Scientist: The target is a SnoaL-like domain-containing protein, with this sequence: MTDPVEVVDAYFAGVTAADPQAVADLFAADAVLQNAAGTLTGADAIRRMYENGLAPGAMKPNPKLLVVDGENVAVEIDLIANGSAVALADFFTIRNGKIERLAIYSLTPTDGRLFDKVGVDPDAA

The starting nanobody, numbered sequentially like the target, is: EVQLVESGGGVVQPGGSLRLSCAASGFTLSDYSMYWYRQAAGIERELIAYIGRSGHTLYVDSVKGRFTISRDNSENTMYLQMNSLRAEDTGLYYCARGNITGSGRVYYLNPEYHWGQGTLVTVSS

Predicted starting complex, target first:
């Protein structure tokens, strides 16, 4: 699987299925994930973050507009996370069918509840 | 018109097997991501299996190793082979097509899937 659109489609299917290993398998071994809480490096660290955050029914992602330019993909997402509505934008860098980098931006103000792995509180900046 | 028709459901004893079919018309099945969902009484539909355009597959933990999603592009049909069936597999099984539109650099991953009517699987002694 080398099509960036398909990689992104599979990512959201894995999140919907609450399958942290299937999500992590889409990432390169040295991939970087960034969000408001901080930065994770490596597929194993990313898997553990999703293990902490994905329970059956907990995440209902609804991706919408997707823009592709070479290895880069940007996607708008309406997400229901544990019953709360969150508007996100994901920026993927995908090489050889693997996610090398994912940066998650939130249009909805957050209190850090989505990802507390690094302990960075956006309100503390 | 996009149509999906499920078949192959029935009554089976625990440990038995069934093969579900999803006959697609109005579109080329291999151009889209395809899904199997199931719905037990009183519960929302849950994703159980996914197959991407390249043939990449994903399963929820409860069916891994027992269920296999596949497709036959010459028959424009998707299948779900269900082995080692359990009482908790009882439910109405739906196939669904992902709704990806657009081309080039701009796509829309719409949340409203096209659904079949469902086929009933009952696992009982």
């Amino acid at each position: 699987m080398t099509d960036p659109v398909e990689v992104v489609d599979a990512y959201f299917a894995g999140v919907t299925a609450a399958d942290p290993q299937a999500v992590a398998d889409l990432f390169a071994a040295d991939a970087v994930l960034q969000n408001a809480a901080g930065t994770l490096t490596g597929a194993d660290a990313i898997r553990r973050m999703y293990e902490n955050g994905l329970a059956p029914g907990a995440m209902k992602p609804n991706p919408k507009l997707l823009v592709v330019d070479g290895e880069n993909v940007a996607v708008e997402i309406d997400l229901i996370a544990n019953g709360s509505a969150v508007a996100l934008a994901d920026f993927f860098t995908i090489r050889n069918g693997k996610i090398e980098r994912l940066a998650i931006y939130s249009l909805t103000p957050t209190d850090g509840r989505l990802f507390d792995k690094v302990g960075v509180d956006p309100d503390a900046a | 018109e996009v149509q999906l028709v499920e078949s192959g459901g029935g009554v089976v004893q625990p440990g038995g097997s069934l093969r579900l079919s999803c006959a697609a018309s109005g579109f080329t099945l291999s151009d889209y991501s395809m899904y199997w969902y199931r719905q037990a009484a009183g519960i929302e539909r849950e994703l159980i299996a996914y197959i991407g355009r390249s043939g990449h597959t994903l399963y929820v933990d409860s069916v891994k190793g027992r269920f296999t999603i596949s497709r036959d592009n010459s028959e424009n049909t998707m299948y779900l082979q269900m082995n080692s069936l359990r009482a908790e597999d009882t439910g109405l099984y739906y196939c669904a097509r992902g709704n990806i539109t657009g081309s080039g650099r701009v796509y829309y991953l719409n949340p409203e899937y096209h659904w079949g009517q469902g086929t009933l699987v009952t696992v009982s002694s």

Colleague: All structures and changes in binding here come from computation, not measurement.

Scientist: What does V106L do in the binder's CDR3?

Colleague: It ranks worse than the start. Val106 only grazes the target's Leu65 and Leu66, while the longer leucine rests on neighboring Val67. Elsewhere, binder Leu47 loses contact with target Ala17, and binder Tyr107 with target Leu66, which may outweigh the gain.

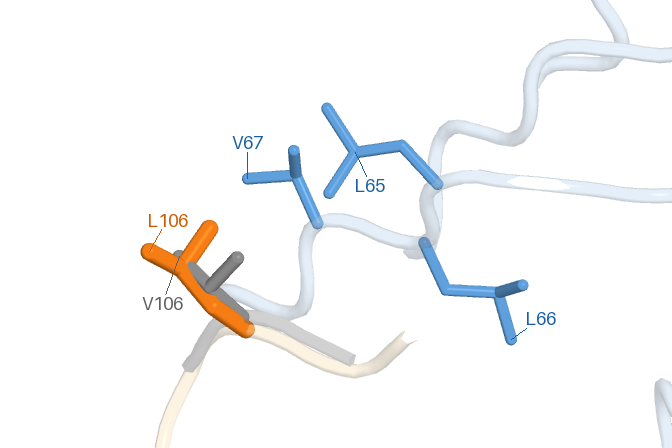
V106L beside target Leu65, Leu66 and Val67, with the old side chain gray, the new one orange and target residues blue. In every panel, a dashed line is a polar contact in that particular model; a bond that most other predictions lack is treated as absent in the text.

Scientist: And S33T+Y107F+Y108W, across CDR1 and CDR3?

Colleague: That variant comes out far behind in the prediction, with no reliable placement on the target. In the starting binder, Ser33 hydrogen-bonds to target Asp9, Tyr107 lies against Val5, Leu66 and Val68, and Tyr108 against Leu65. Any of the swaps could be responsible.

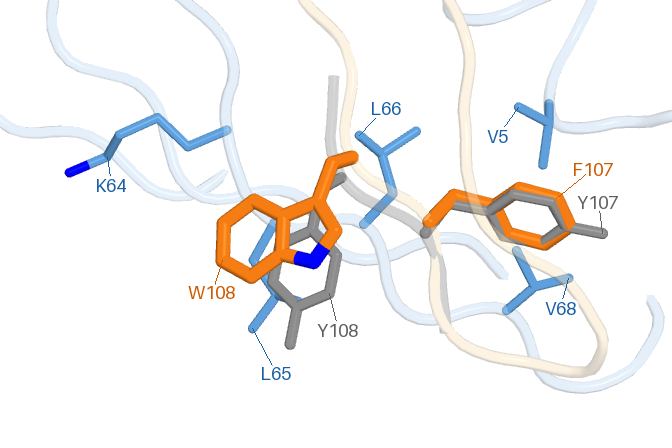
Y107F+Y108W with target Val5, Lys64, Leu65, Leu66 and Val68.

Scientist: How about L58P+Y59R+Y108S?

Colleague: It ranks far worse, and its pose is uncertain. The swaps replace binder Leu58, which touches target Ala22, Tyr59, which skims Asp19, and Tyr108, which meets Leu65. Proline could distort CDR2 and serine offers little packing surface, but their effects cannot be separated.

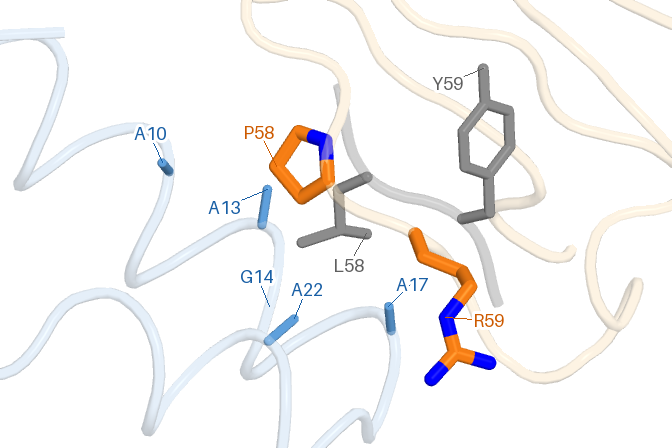
L58P+Y59R laid onto the earlier pose, near target Ala10, Ala13, Gly14, Ala17 and Ala22.

Scientist: What about H56T alone, in CDR2?

Colleague: It is predicted to be very harmful. The binder's His56 leans on target Met1, and with threonine no convincing complex emerges. Perhaps a short, branched side chain cannot cover the surface that a ring reaches.

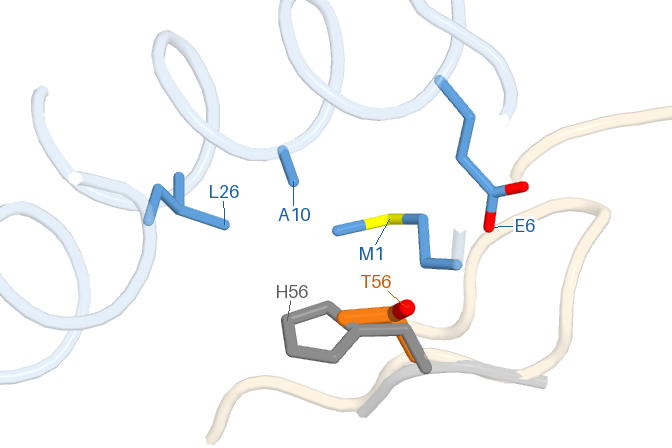
H56T laid onto the earlier pose, near target Met1, Glu6, Ala10 and Leu26.

Scientist: What happens with L58I, also in CDR2?

Colleague: It comes out ahead in the prediction and becomes the best design so far. Where leucine meets target Ala22, isoleucine also nestles against Ala10, Ala13 and Gly14. Branching closer to the backbone seems to suit this helical patch of small, nonpolar residues.

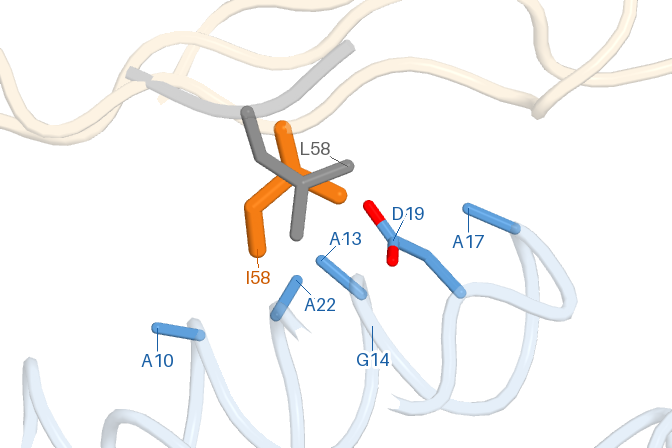
L58I among target Ala10, Ala13, Gly14 and Ala22.

Scientist: With Ile58 in place, how does R105M fare in CDR3?

Colleague: It is a poorer predicted binder. Methionine keeps arginine's packing and backbone hydrogen bond with target Val68 and touches Asp69, but being neutral, it forfeits the salt bridge to that aspartate. The missing charge is the likely cost.

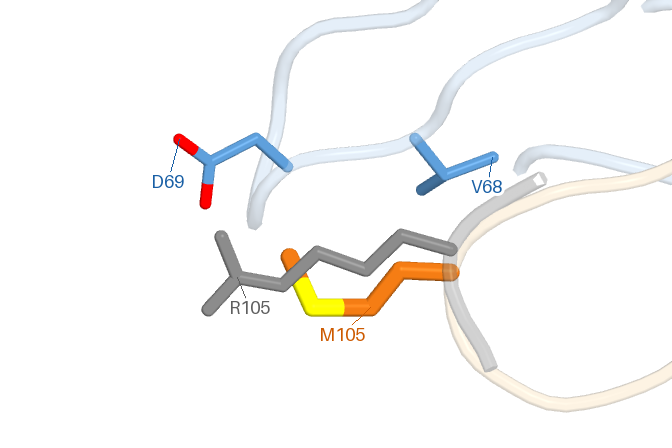
R105M beside target Val68 and Asp69.

Scientist: And I58Y, back in CDR2?

Colleague: That ranks far worse. Isoleucine's fit against target Ala10, Ala13, Gly14 and Ala22 gives way to a complex that cannot be modelled reliably. A tyrosine ring is probably too bulky where the binder approaches so closely.

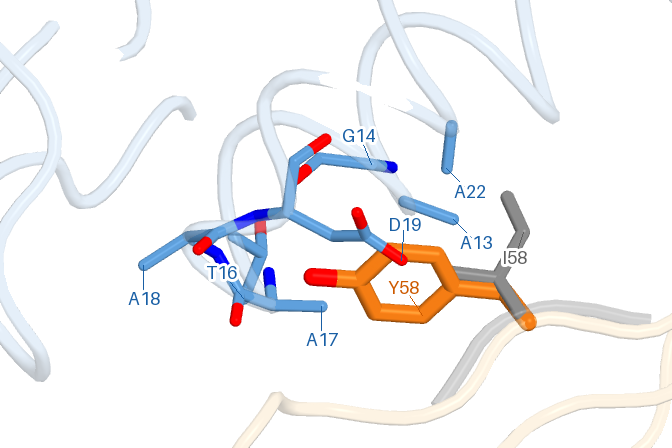
I58Y laid onto the earlier pose, near target Ala13, Gly14, Ala17 and Ala22.

Scientist: What does G52F do in the same loop?

Colleague: The prediction puts it far behind. Binder Gly52 just brushes target Glu6, and the phenylalanine variant has no dependable pose. Glycine may matter here for how little room it takes, or for the backbone shapes it allows.

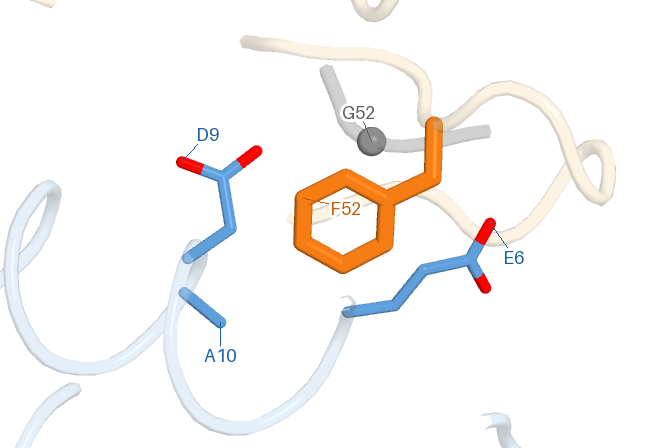
G52F with target Glu6, Asp9 and Ala10.

Scientist: How does S33Y+Y107R+L109Y compare?

Colleague: It is a much poorer predicted binder, with no clear placement. Ser33's small hydroxyl side chain at target Asp9 becomes a large ring, and Tyr107 becomes charged beside a hydrophobic patch. Leu109, which lies against target Pro63 and Leu66, also grows. Crowding and misplaced charge are both plausible, but neither is isolated.

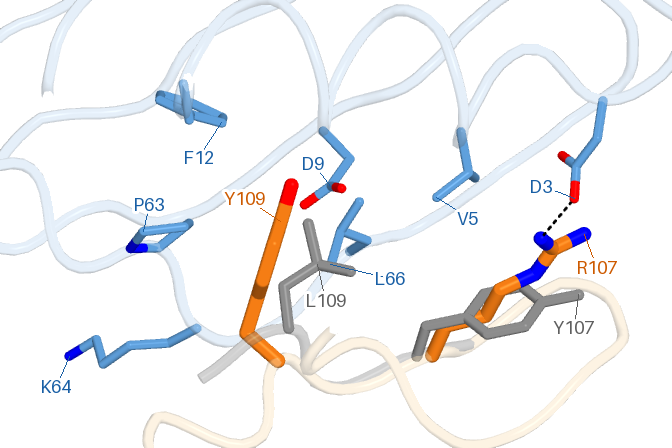
Y107R+L109Y with target Val5, Asp9, Pro63, Lys64 and Leu66.

Scientist: What about S54D in CDR2?

Colleague: It is predicted to be harmful. Binder Ser54 hydrogen-bonds to target Glu6 through both backbone and side chain. Aspartate keeps the backbone bond but sets a negative charge beside that glutamate. Repulsion apparently outweighs the gains, including a hydrogen bond to target Met1's backbone and a salt bridge from binder Arg53 to Glu6.

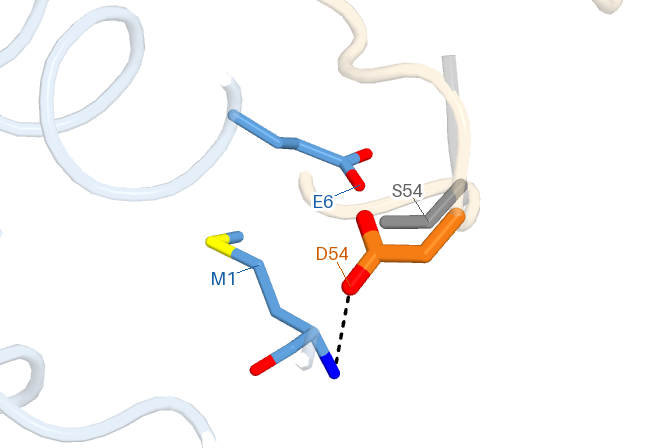
S54D beside target Met1 and Glu6.

Scientist: And Y50W+R53Y+I58F, all in CDR2?

Colleague: Together they rank far worse, leaving the pose unresolved. The swaps remove Tyr50's hydroxyl, which bonds to target Asp9, and Arg53's charge, which pairs with target Asp3. They also put a ring at position 58, where tyrosine fares badly. Each might contribute.

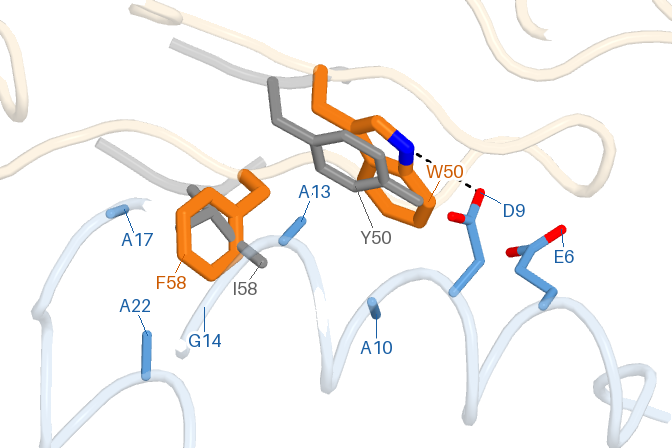
Y50W+I58F with target Asp9, Ala10, Ala13, Gly14 and Ala22.

Scientist: How does R105K do?

Colleague: It is predicted to be harmless, ranking about the same, so arginine stays. Lysine preserves both the backbone hydrogen bond with target Val68 and the salt bridge to Asp69. Set beside methionine, this suggests that positive charge matters more than exact shape in this design.

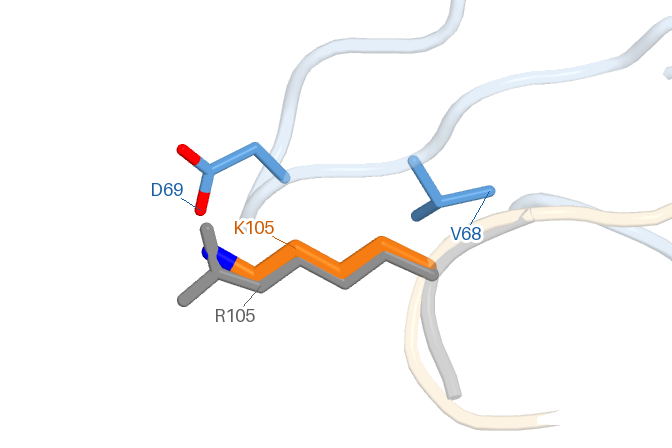
R105K beside target Val68 and Asp69.

Scientist: What about H56Y+G102S+N110E, across CDR2 and CDR3?

Colleague: This is a better predicted binder, and all three swaps carry forward. Tyr56 keeps histidine's contact with target Met1 and extends to Ala10 and Leu26. Neither Ser102 nor Glu110 holds a lasting contact, though Asn110 previously skims target Asn62 and Pro63. Meanwhile, binder Ile100 settles on target Leu66, and Arg105 lets go of Val68 and Asp69, so its salt bridge appears dispensable here. The larger ring is a plausible source of the gain, but no variant tests it alone.

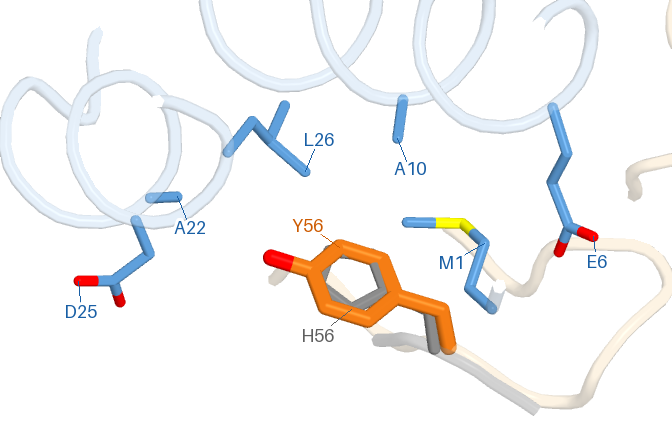
H56Y with target Met1, Ala10 and Leu26.

Scientist: Building on that design, what does S54L do?

Colleague: It falls far behind in the prediction. Leucine touches target Glu6 and keeps the backbone bond, but has no hydroxyl for the side-chain bond. Binder Ile100 also leaves target Leu66, while Arg105 regains its bonds and Val106 meets target Leu65. Together with aspartate, this points to a small hydrogen-bond donor at position 54.

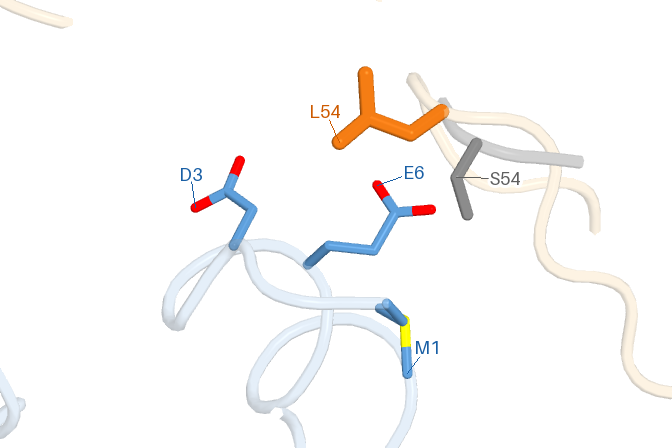
S54L near target Met1, Asp3 and Glu6.

Scientist: And E112P in CDR3?

Colleague: It ranks worse. Neither residue steadily touches the target, so direct contacts do not explain it. Binder Tyr108 gains contact with target Lys64 while Ile100 loses Leu66, possibly because proline reshapes the loop.

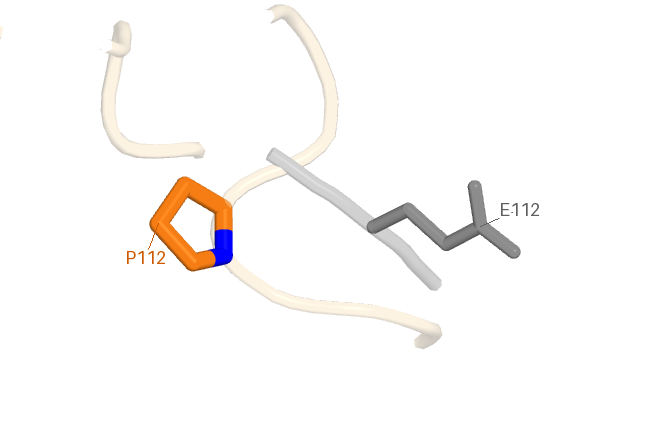
E112P with the old binder laid onto the new pose and no target residue close enough to draw.

Scientist: How about Y50Q in CDR2?

Colleague: That swap is predicted to be very harmful. Tyr50 hydrogen-bonds to target Asp9 and spreads its ring over Asp9, Ala10 and Ala13. With glutamine, no trustworthy pose appears. It can form hydrogen bonds too, but presumably cannot replace the broad, rigid ring.

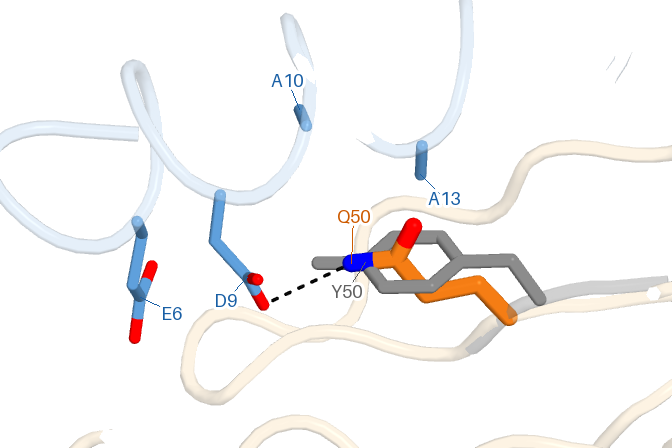
Y50Q with target Glu6, Asp9, Ala10 and Ala13.

Scientist: What does I58T do?

Colleague: It ranks far worse than the best design so far. Threonine hydrogen-bonds to target Asp19, but of isoleucine's packing partners it retains only Ala13. Binder Ile100 also loses target Leu66, although Tyr56 and Arg105 gain polar contacts. Those bonds seem a poor exchange for covering the alanine-rich patch.

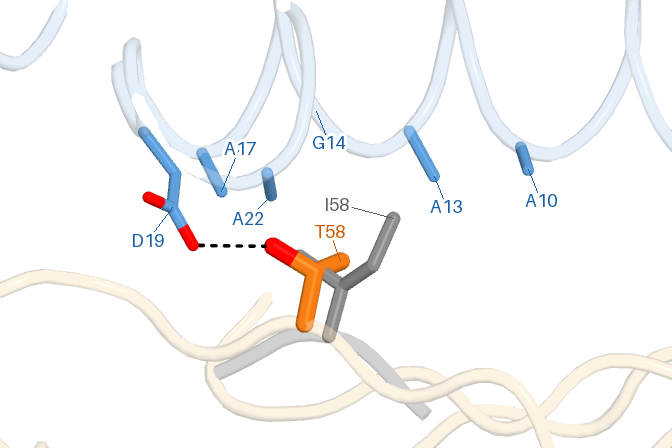
I58T among target Ala10, Ala13, Gly14, Asp19 and Ala22.

Scientist: And T101D in CDR3?

Colleague: It is predicted to be helpful and is kept. Thr101 has no lasting contact, and aspartate only grazes target Val5. Binder Val106 gains packing against target Lys64 and Leu65, while Ile100 loses target Asp9 and Tyr107 loses Val5. The loop may settle differently, but the contacts give no clear explanation.

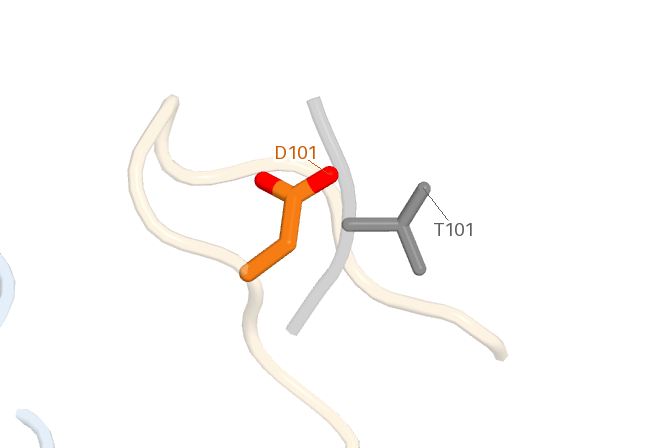
T101D, with no target residue close enough to draw.

Scientist: Which design is best overall?

Colleague: The one carrying H56Y+L58I+T101D+G102S+N110E. It is a far better predicted binder than the start, with a confidently modelled interface: EVQLVESGGGVVQPGGSLRLSCAASGFTLSDYSMYWYRQAAGIERELIAYIGRSGYTIYVDSVKGRFTISRDNSENTMYLQMNSLRAEDTGLYYCARGNIDSSGRVYYLEPEYHWGQGTLVTVSS

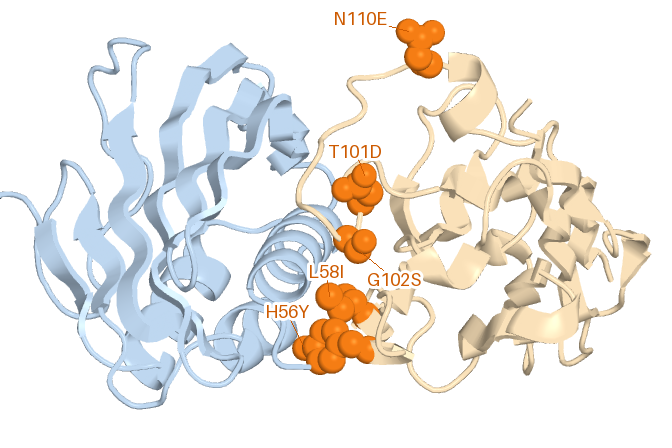
The whole final complex, with the target pale blue, the binder pale orange and side chains that differ from the start as orange spheres.

Scientist: So what does this target want from a binder?

Colleague: The predictions favor a close fit between CDR2 and the target's helices. That means nonpolar, branched Ile58 over Ala10, Ala13, Gly14 and Ala22, and aromatic rings at 50 and 56, with Tyr56 reaching Met1 and Leu26. The target's acidic residues take complementary partners: Ser33 and Tyr50 for Asp9, Ser54 for Glu6, and Arg53 for Asp3.

In CDR3, Ile100, Val106 and Tyr108 cover the target strand from Pro63 to Leu66, and Tyr108 hydrogen-bonds to target Asp78. The framework adds contacts that no swap tests: Leu47 and Val60 around target Ala17, Glu44 with target Lys60, and the binder's own Lys64 with target Asp19.

The predictions disfavor bulk at binder position 52, a ring or a small polar residue at 58, losing the rings at 50 or 56, an acidic or greasy residue at 54, and proline at 112.